# Nanobody variants against UPF0102 protein SAMN05660236_3067

The target is UPF0102 protein SAMN05660236_3067, from Bacteroidota.

Target sequence: MLTKYDHVVDKITIGKKGEQLAANFLMKKGFEIVMRNYRFKHAEIDLIIRRDDWLIFVEVKARSSTDFGEPEEFVDARKVNKMYEAAEEYIYATDWQGHIRFDIVSVKLGGEPVIEIFEDAIN

Starting nanobody, numbered sequentially rather than by an antibody scheme: QWQLVESGGGLVQAGGSLRLSCTASGFSLDGASAGWYRQTAGNEREWVAHIDNEDNLDYADSVKGRFTISRDNAKNTVYLQMNSLKPEDTAVYYCAAYSFTEPRMSWGQGTPVTVSS

In silico complex, binder last:
């Protein structure tokens, strides 16, 4: 059993690995990564990506093979509101006129990683 | 100021080879993810090849076995070796790089490749 300290460090490591895997996966899907770890006030958007006329705000959910649950079940309503606020600032600052979407990219670690995009999953 | 510059494009006969180079300035490609993309007029940009931050390589099905991506950290450069070229490989080729120490992905301006039959 991991100690409390080891558990926190493992979550940070899983999170960083998950974000790296998500970014690489999205690049191979033809998305341009236009910003990583975009911060506005107390909110952070993990990835902002673009393809064609779509600007997509991405929450990366990294999990070990023993974690279960739907990706949207892990998105706290307060985090969703903050994410919208940060996205709105980015849209305004860049004068974006195209489509927008909020996606979850799920990364299941363990053995061979499994990466899945849940389009328009943050409402 | 972060910049990527592609070179090595040109006109080549089908069956021939070219090596594209993508040199970074203002940031390091060591530990970065990088890729090559291509685009023809009126079409979406197509992913071609990728080298991740741990030097794992991946390729689009259309180029597997013919194209090789590699990195030279001493020259801060990523390469795309293109062998057995086909007319359908004709495109403007773009390099892109993403470093986890930088806030955003960087793109080159593109280098045109024409493969004549």
């Amino acid at each position: 059993m991991l100690t409390k300290y080891d558990h926190v460090v493992d979550k940070i490591t899983i999170g960083k690995k998950g974000e790296q895997l998500a970014a690489n996966f999205l690049m191979k899907k033809g998305f341009e990564i236009v910003m990583r770890n975009y911060r506005f006030k107390h909110a952070e958007i993990d990835l902002i990506i673009r393809r064609d006329d779509w600007l997509i705000f991405v929450e990366v959910k990294a999990r070990s093979s023993t974690d279960f649950g739907e990706p949207e079940e892990f998105v706290d309503a307060r985090k969703v509101n903050k994410m919208y606020e940060a996205a709105e600032e980015y849209i305004y600052a860049t004068d974006w006129q195209g489509h927008i979407r909020f996606d979850i990219v799920s990364v299941k670690l363990g053995g061979e990683p499994v990466i899945e995009i849940f389009e328009d999953a943050i409402n | 100021q972060w910049q990527l510059v592609e070179s090595g494009g040109g006109l080549v006969q089908a069956g021939g080879s070219l090596r594209l180079s993508c040199t970074a300035s203002g940031f390091s490609l060591d530990g970065a993810s990088a890729g090559w993309y291509r685009q023809t007029a009126g079409n979406e940009r197509e992913w071609v090849a990728h080298i991740d931050n741990e030097d794992n390589l991946d390729y689009a099905d259309s180029v597997k076995g013919r194209f090789t991506i590699s990195r030279d950290n001493a020259k801060n450069t990523v390469y795309l070796q293109m062998n057995s070229l086909k007319p359908e490989d004709t495109a403007v080729y773009y390099c892109a790089a993403y470093s986890f120490t930088e806030p955003r992905m960087s793109w080159g301006q593109g280098t045109p490749v024409t493969v004549s039959s």

All structures and outcomes here come from computation, not from laboratory measurement.

## CDR3 and CDR1 near target M27

Q: Binder M105, in CDR3, lies against target M27, E32 and I33, and its backbone hydrogen-bonds to that of I33. What does M105L do?

A: Predicted binding is greatly reduced, and the start remains the working design. The variant cannot be placed reliably on the target. Branched leucine may fit poorly where flexible methionine lies comfortably.

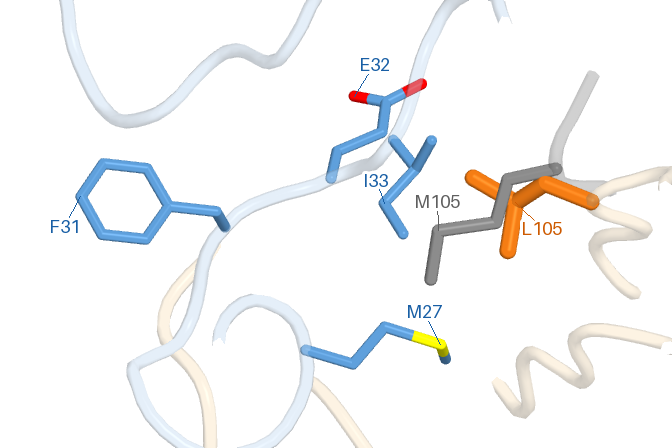
M105L beside target M27, E32 and I33, with the old side chain gray, the new one orange and target residues blue. Each close-up shows one of several predicted models, with close polar atoms joined by dashes; the text follows the consensus of the predictions, so the two can differ.

Q: Binder A34, in CDR1, only grazes target M27. How does A34V compare?

A: It scores far above the start and becomes the working design. V34 has no consistent target contact, though binder F100 now reaches target E19. The contacts hardly explain so large a gain; valine may help by supporting the nanobody's own fold.

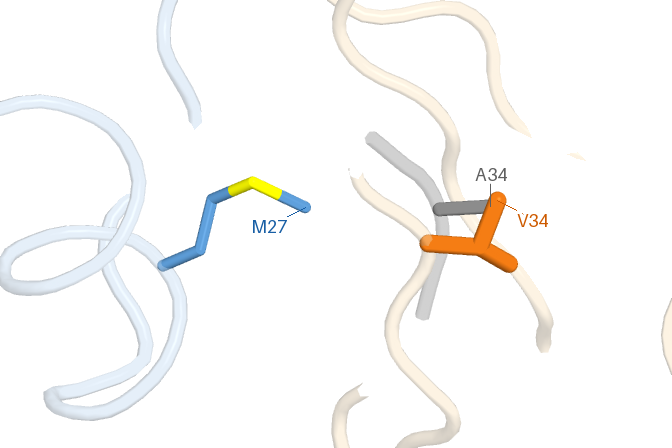
A34V with target M27.

## CDR3 along the target strand

Q: Binder P103 shares a backbone hydrogen bond with target R36. What follows from P103R?

A: Predicted affinity decreases. R103 only brushes target R36 and N37. Binder F100 trades target E19 for A23, while binder Y98 and R104 lose target A23 and V34, respectively. A positive charge so near R36 is probably unwelcome.

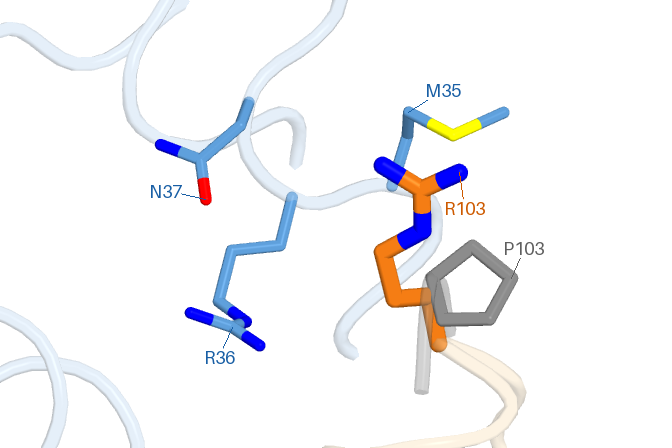
P103R with target M35, R36 and N37.

Q: What if the same proline, with its backbone bond to target R36, undergoes P103Y?

A: Predicted binding is improved, and the change joins A34V in the working design. Y103 rests against target R36, although binder positions 100 and 103 lose their backbone bonds to it. Binder H50 gains a hydrogen bond to target N24. An uncharged ring suits an arginine neighbor, which may outweigh the losses.

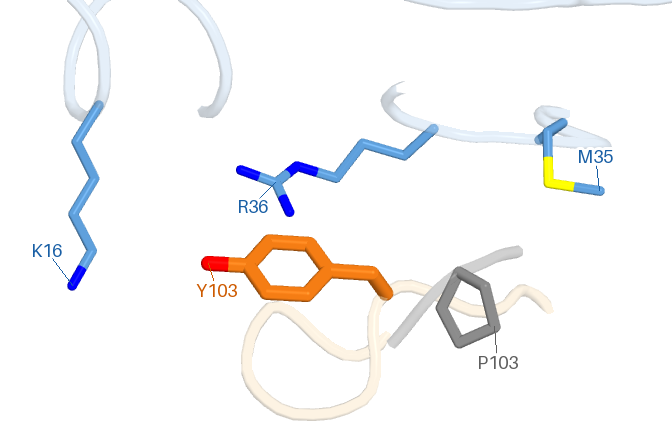
P103Y with target K16, M35 and R36.

## Contacts with the target helix

Q: Binder D58, in CDR2, lies against target K28 and forms a salt bridge with it. How does D58I fare?

A: This design is far inferior by the score, and no dependable binding arrangement emerges. Isoleucine cannot pair with lysine's charge, so the missing salt bridge is the likely cause.

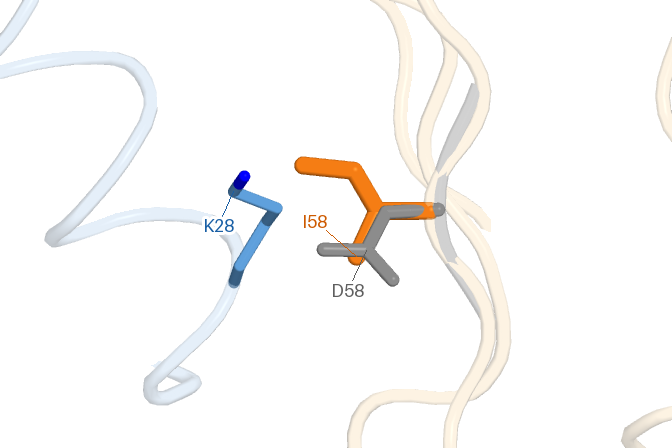
D58I, overlaid on the earlier design's pose, with target K28.

Q: Binder F100, in CDR3, covers target Q20 and A23. What is the effect of F100S?

A: Predicted affinity is lower. S100 only skims target R36. Binder Y103 gains a backbone bond to R36, but binder H50 loses its bond to target N24. Serine is probably too small to cover the helix as the ring does.

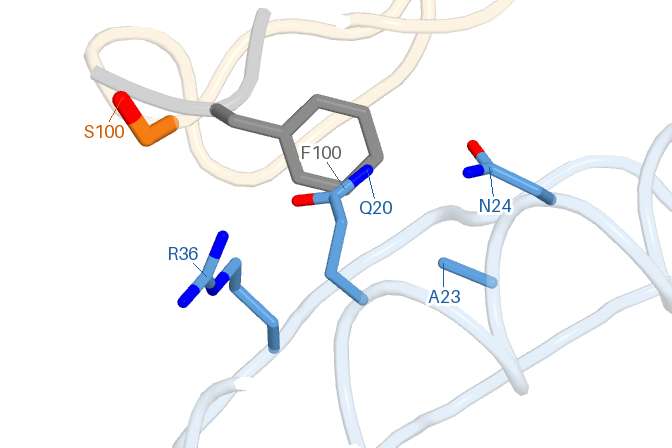
F100S with target Q20, A23, N24 and R36.

## CDR3 around target R36

Q: Binder Y103 leans on target R36. What happens with Y103N?

A: Predicted affinity increases, so the working design now carries A34V/P103N relative to the start. N103 touches target M35 and R36 and hydrogen-bonds to the R36 backbone. Binder Y98 and the F100 backbone also gain bonds to R36. A compact amide seems to suit the strand while letting its neighbors engage.

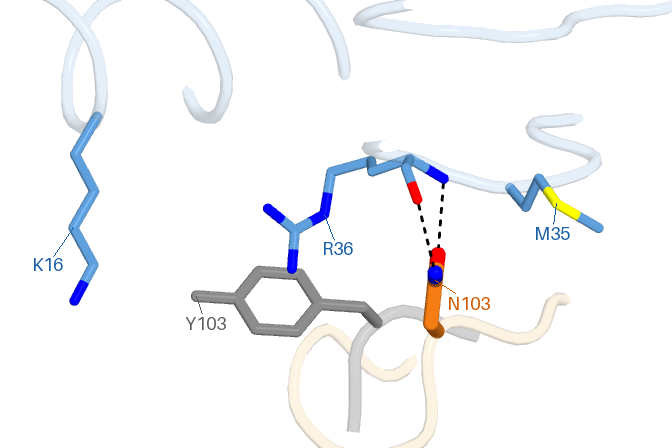
Y103N with target K16, M35 and R36.

Q: Binder Y98 sits against target M27, I33 and R36 and hydrogen-bonds to R36. How does Y98V rank?

A: It scores below the working design. V98 keeps target M27 and I33 but no longer reaches R36, and binder H50 loses its bond to target N24. Valine appears to fill only the nonpolar part of tyrosine's role.

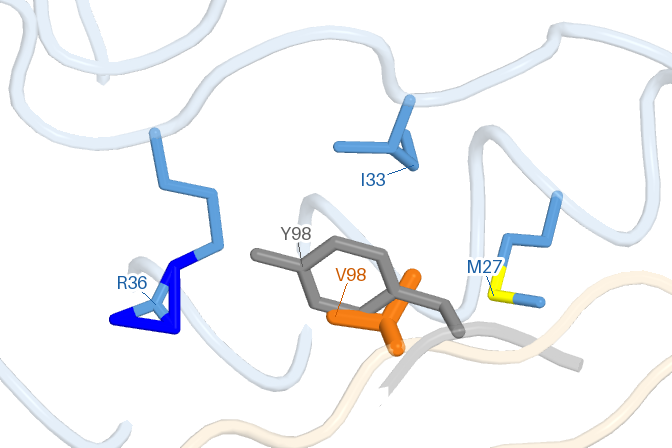
Y98V with target M27, I33 and R36.

Q: Y98E puts an acid in place of that tyrosine, which spans target M27, I33 and R36. What results?

A: Predicted binding is sharply reduced. E98 forms a salt bridge with target R36 and a hydrogen bond to Q20, but leaves M27 and I33. The polar gains apparently cannot repay the lost hydrophobic contact and the cost of partly burying a charge.

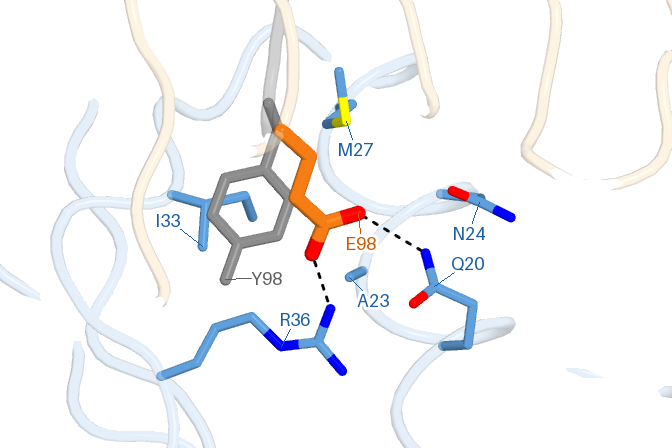
Y98E with target Q20, M27, I33 and R36.

## CDR1 and CDR2 around target N24

Q: Binder S33 hydrogen-bonds to target N24 and touches M27. What does S33N bring?

A: Predicted affinity is much lower. N33 retains target M27 but not the N24 bond, and binder N53 loses its own bond to N24. Binder D58 also sits less closely against target K28. The larger side chain may crowd this polar network.

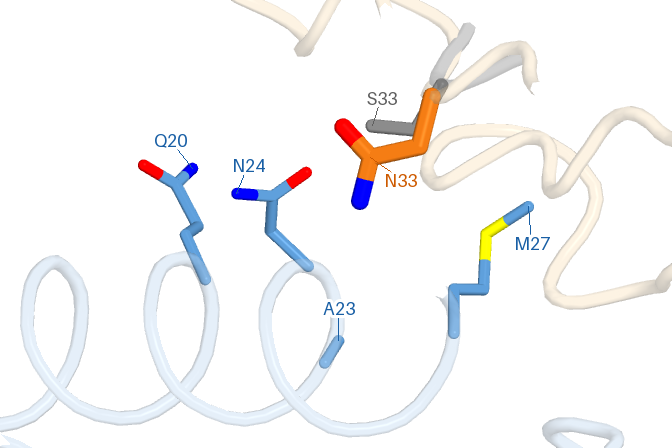
S33N with target Q20, A23, N24 and M27.

Q: Binder D52 rests against target N24. How does D52Y compare?

A: The design scores far below the working one. Y52 hydrogen-bonds to target Q20, but the nanobody shifts: its H50 loses the bond to target N24, and its N53 those to Q20 and N24. The ring is probably too bulky here.

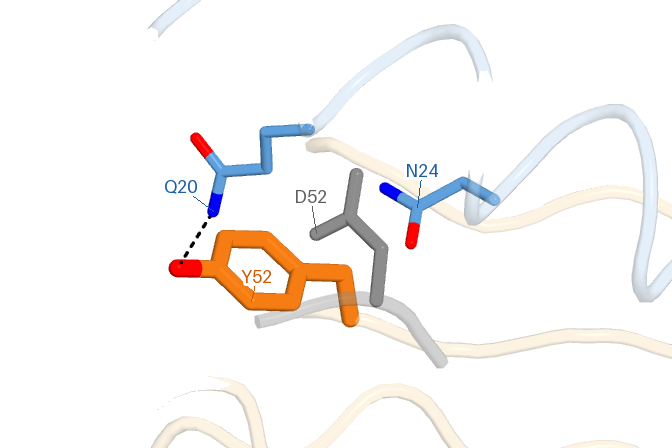
D52Y with target Q20 and N24.

Q: D52E lengthens the same acid beside target N24 by one carbon. What is the result?

A: Predicted binding is reduced. E52 still touches target N24 and adds a salt bridge with K28, while binder H50 no longer hydrogen-bonds to N24. The extra length may disturb more than the new charge pair supplies.

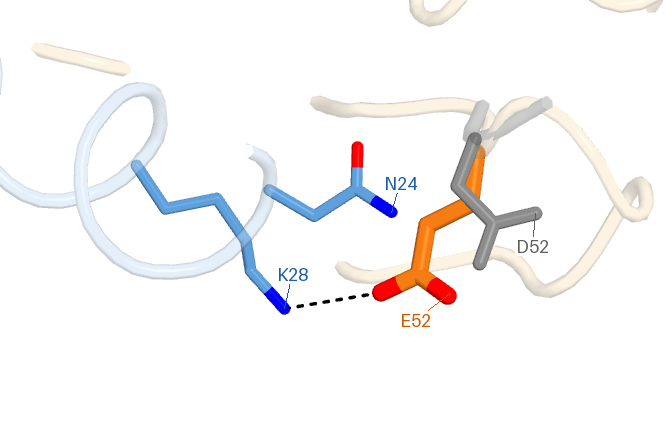
D52E with target N24 and K28.

## Side chains flanking target M27

Q: Binder Y98 contacts target M27, I33 and R36, with a hydrogen bond to R36. What does Y98F do?

A: Predicted affinity decreases steeply. F98 touches the same residues without the bond, and binder S33, D52 and N103 lose contact with target M27, N24 and M35, respectively. The hydroxyl probably helps position the interface, though the contacts do not clearly explain why phenylalanine costs more than valine.

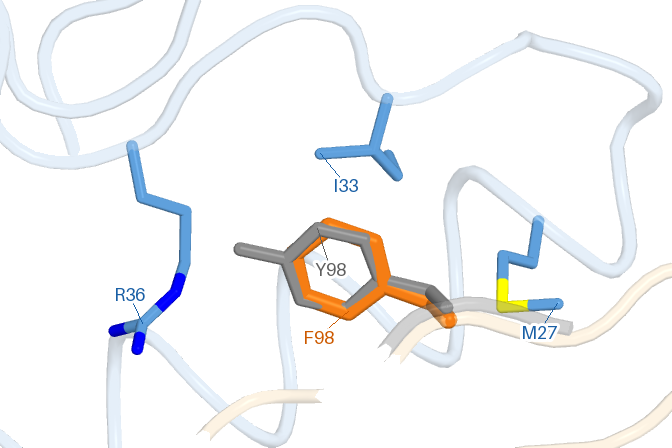
Y98F with target M27, I33 and R36.

Q: Binder S33 bonds to target N24 and lies against M27. How does S33P fare?

A: It is inferior by the score. P33 touches both residues but offers no hydrogen bond. The surrounding contacts survive, which may be why compact proline costs less than asparagine.

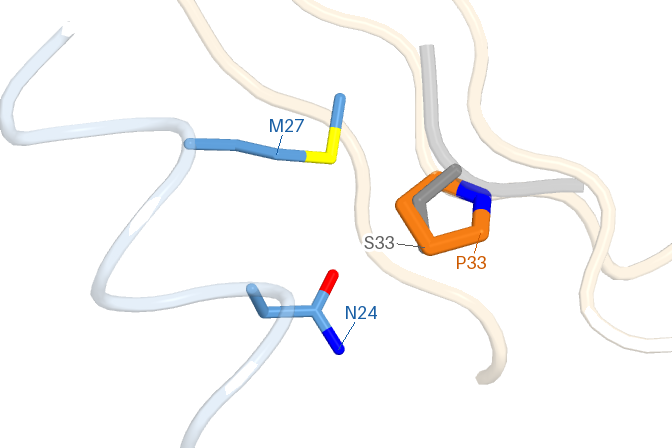
S33P with target N24 and M27.

Q: Y98R replaces the binder tyrosine that meets target M27, I33 and R36. Where does it rank?

A: It scores far below the working design, and its placement on the target is uncertain. Arginine would plausibly be repelled by R36 and poorly accommodated beside the two nonpolar residues.

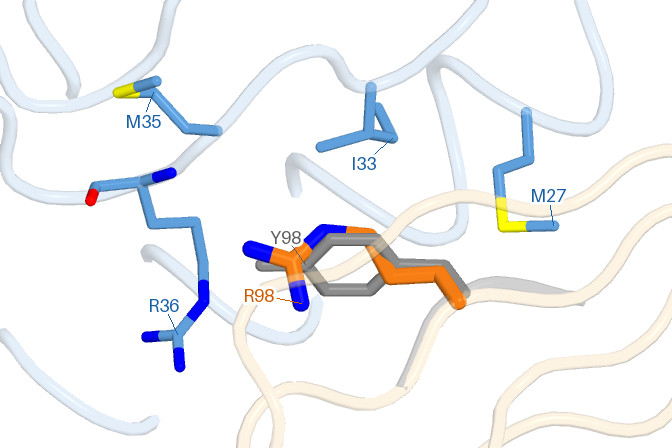
Y98R, overlaid on the earlier design's pose, with target M27, I33, M35 and R36.

## CDR3 and CDR2 near target Q20

Q: With N103 present, binder F100 contacts target Q20, A23 and R36, and its backbone bonds to R36. What does F100S do in this setting?

A: Predicted binding is greatly reduced. S100 keeps only the backbone bond, while binder H50 and N53 lose their bonds to target N24 and Q20, respectively. The penalty exceeds that seen alongside Y103, perhaps because the ring now also supports R36.

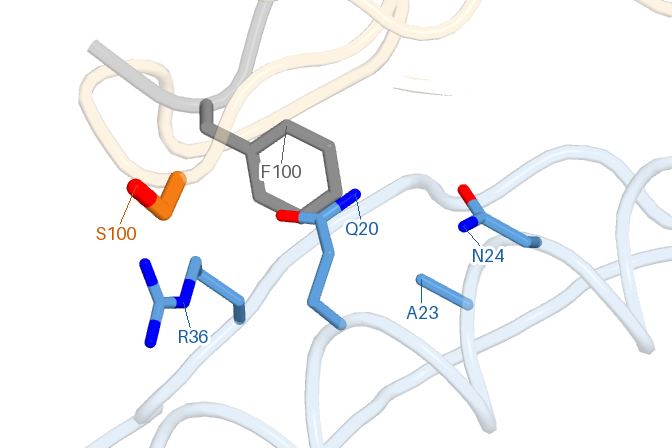
F100S with target Q20, A23, N24 and R36.

Q: Binder N53 hydrogen-bonds to target Q20 and N24. What follows from N53D?

A: Predicted binding is essentially unchanged, and the working design keeps N53. D53 bonds to the same partners, suggesting that shape and hydrogen bonding matter more here than charge.

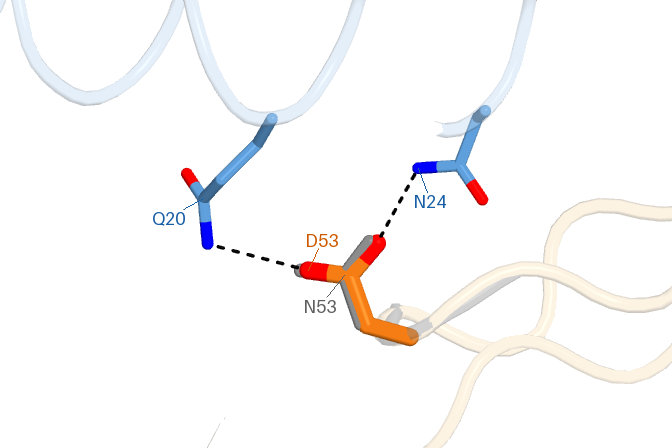
N53D with target Q20 and N24.

Q: Binder F100 lies across target Q20, A23 and R36, with a backbone bond to R36. How does F100Q compare?

A: Predicted affinity is lower. Q100 keeps the Q20 and R36 interactions and bonds to the backbone of target K16, but loses A23. Binder H50 and N53 again give up bonds to target N24 and Q20. Glutamine seems to replace the ring's reach but not its nonpolar surface.

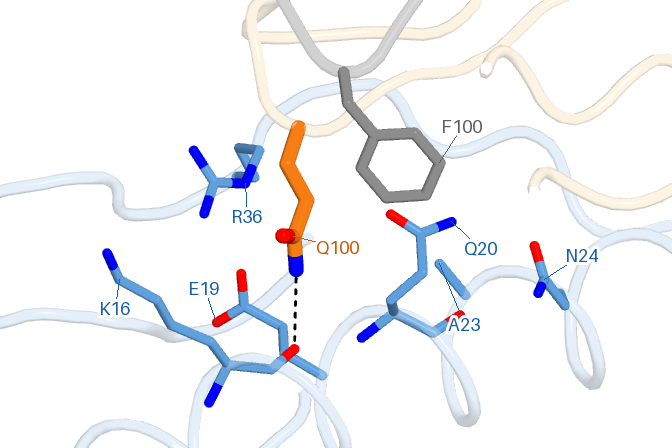
F100Q with target K16, Q20, A23 and R36.

## The whole interface

The best design overall is A34V/P103N, which scores far above the start and has a confidently predicted interface.

Its sequence: QWQLVESGGGLVQAGGSLRLSCTASGFSLDGASVGWYRQTAGNEREWVAHIDNEDNLDYADSVKGRFTISRDNAKNTVYLQMNSLKPEDTAVYYCAAYSFTENRMSWGQGTPVTVSS

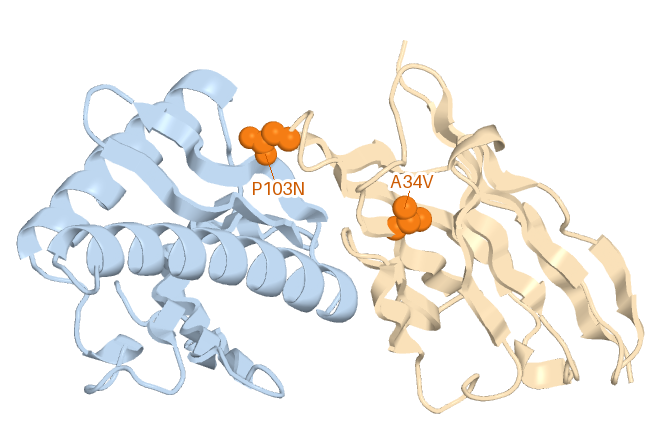
The final complex, with the target pale blue, the binder pale orange and side chains that differ from the start as orange spheres.

The predictions favor a binder that covers both the target helix from K17 to K28 and the strand from E32 to R36. In the binder's CDR3, they favor tyrosine at 98, with a ring for target M27 and I33 and a hydroxyl for R36. They also favor phenylalanine at 100 over target Q20 and A23, asparagine at 103 against the strand backbone, and flexible methionine at 105.

Along the helix, the preferred binder residues are compact and polar: serine at 33, aspartate at 52 and asparagine or aspartate at 53 around target N24, with aspartate at 58 pairing with target K28. Valine is favored at binder position 34 despite having no steady target contact.

The predictions disfavor arginine near target R36, extra bulk around target N24, and removal of the acid facing target K28. They also suggest that a new salt bridge or hydrogen bond is a poor trade when it costs the aromatic contacts at binder positions 98 and 100 or disrupts the bonds to target N24.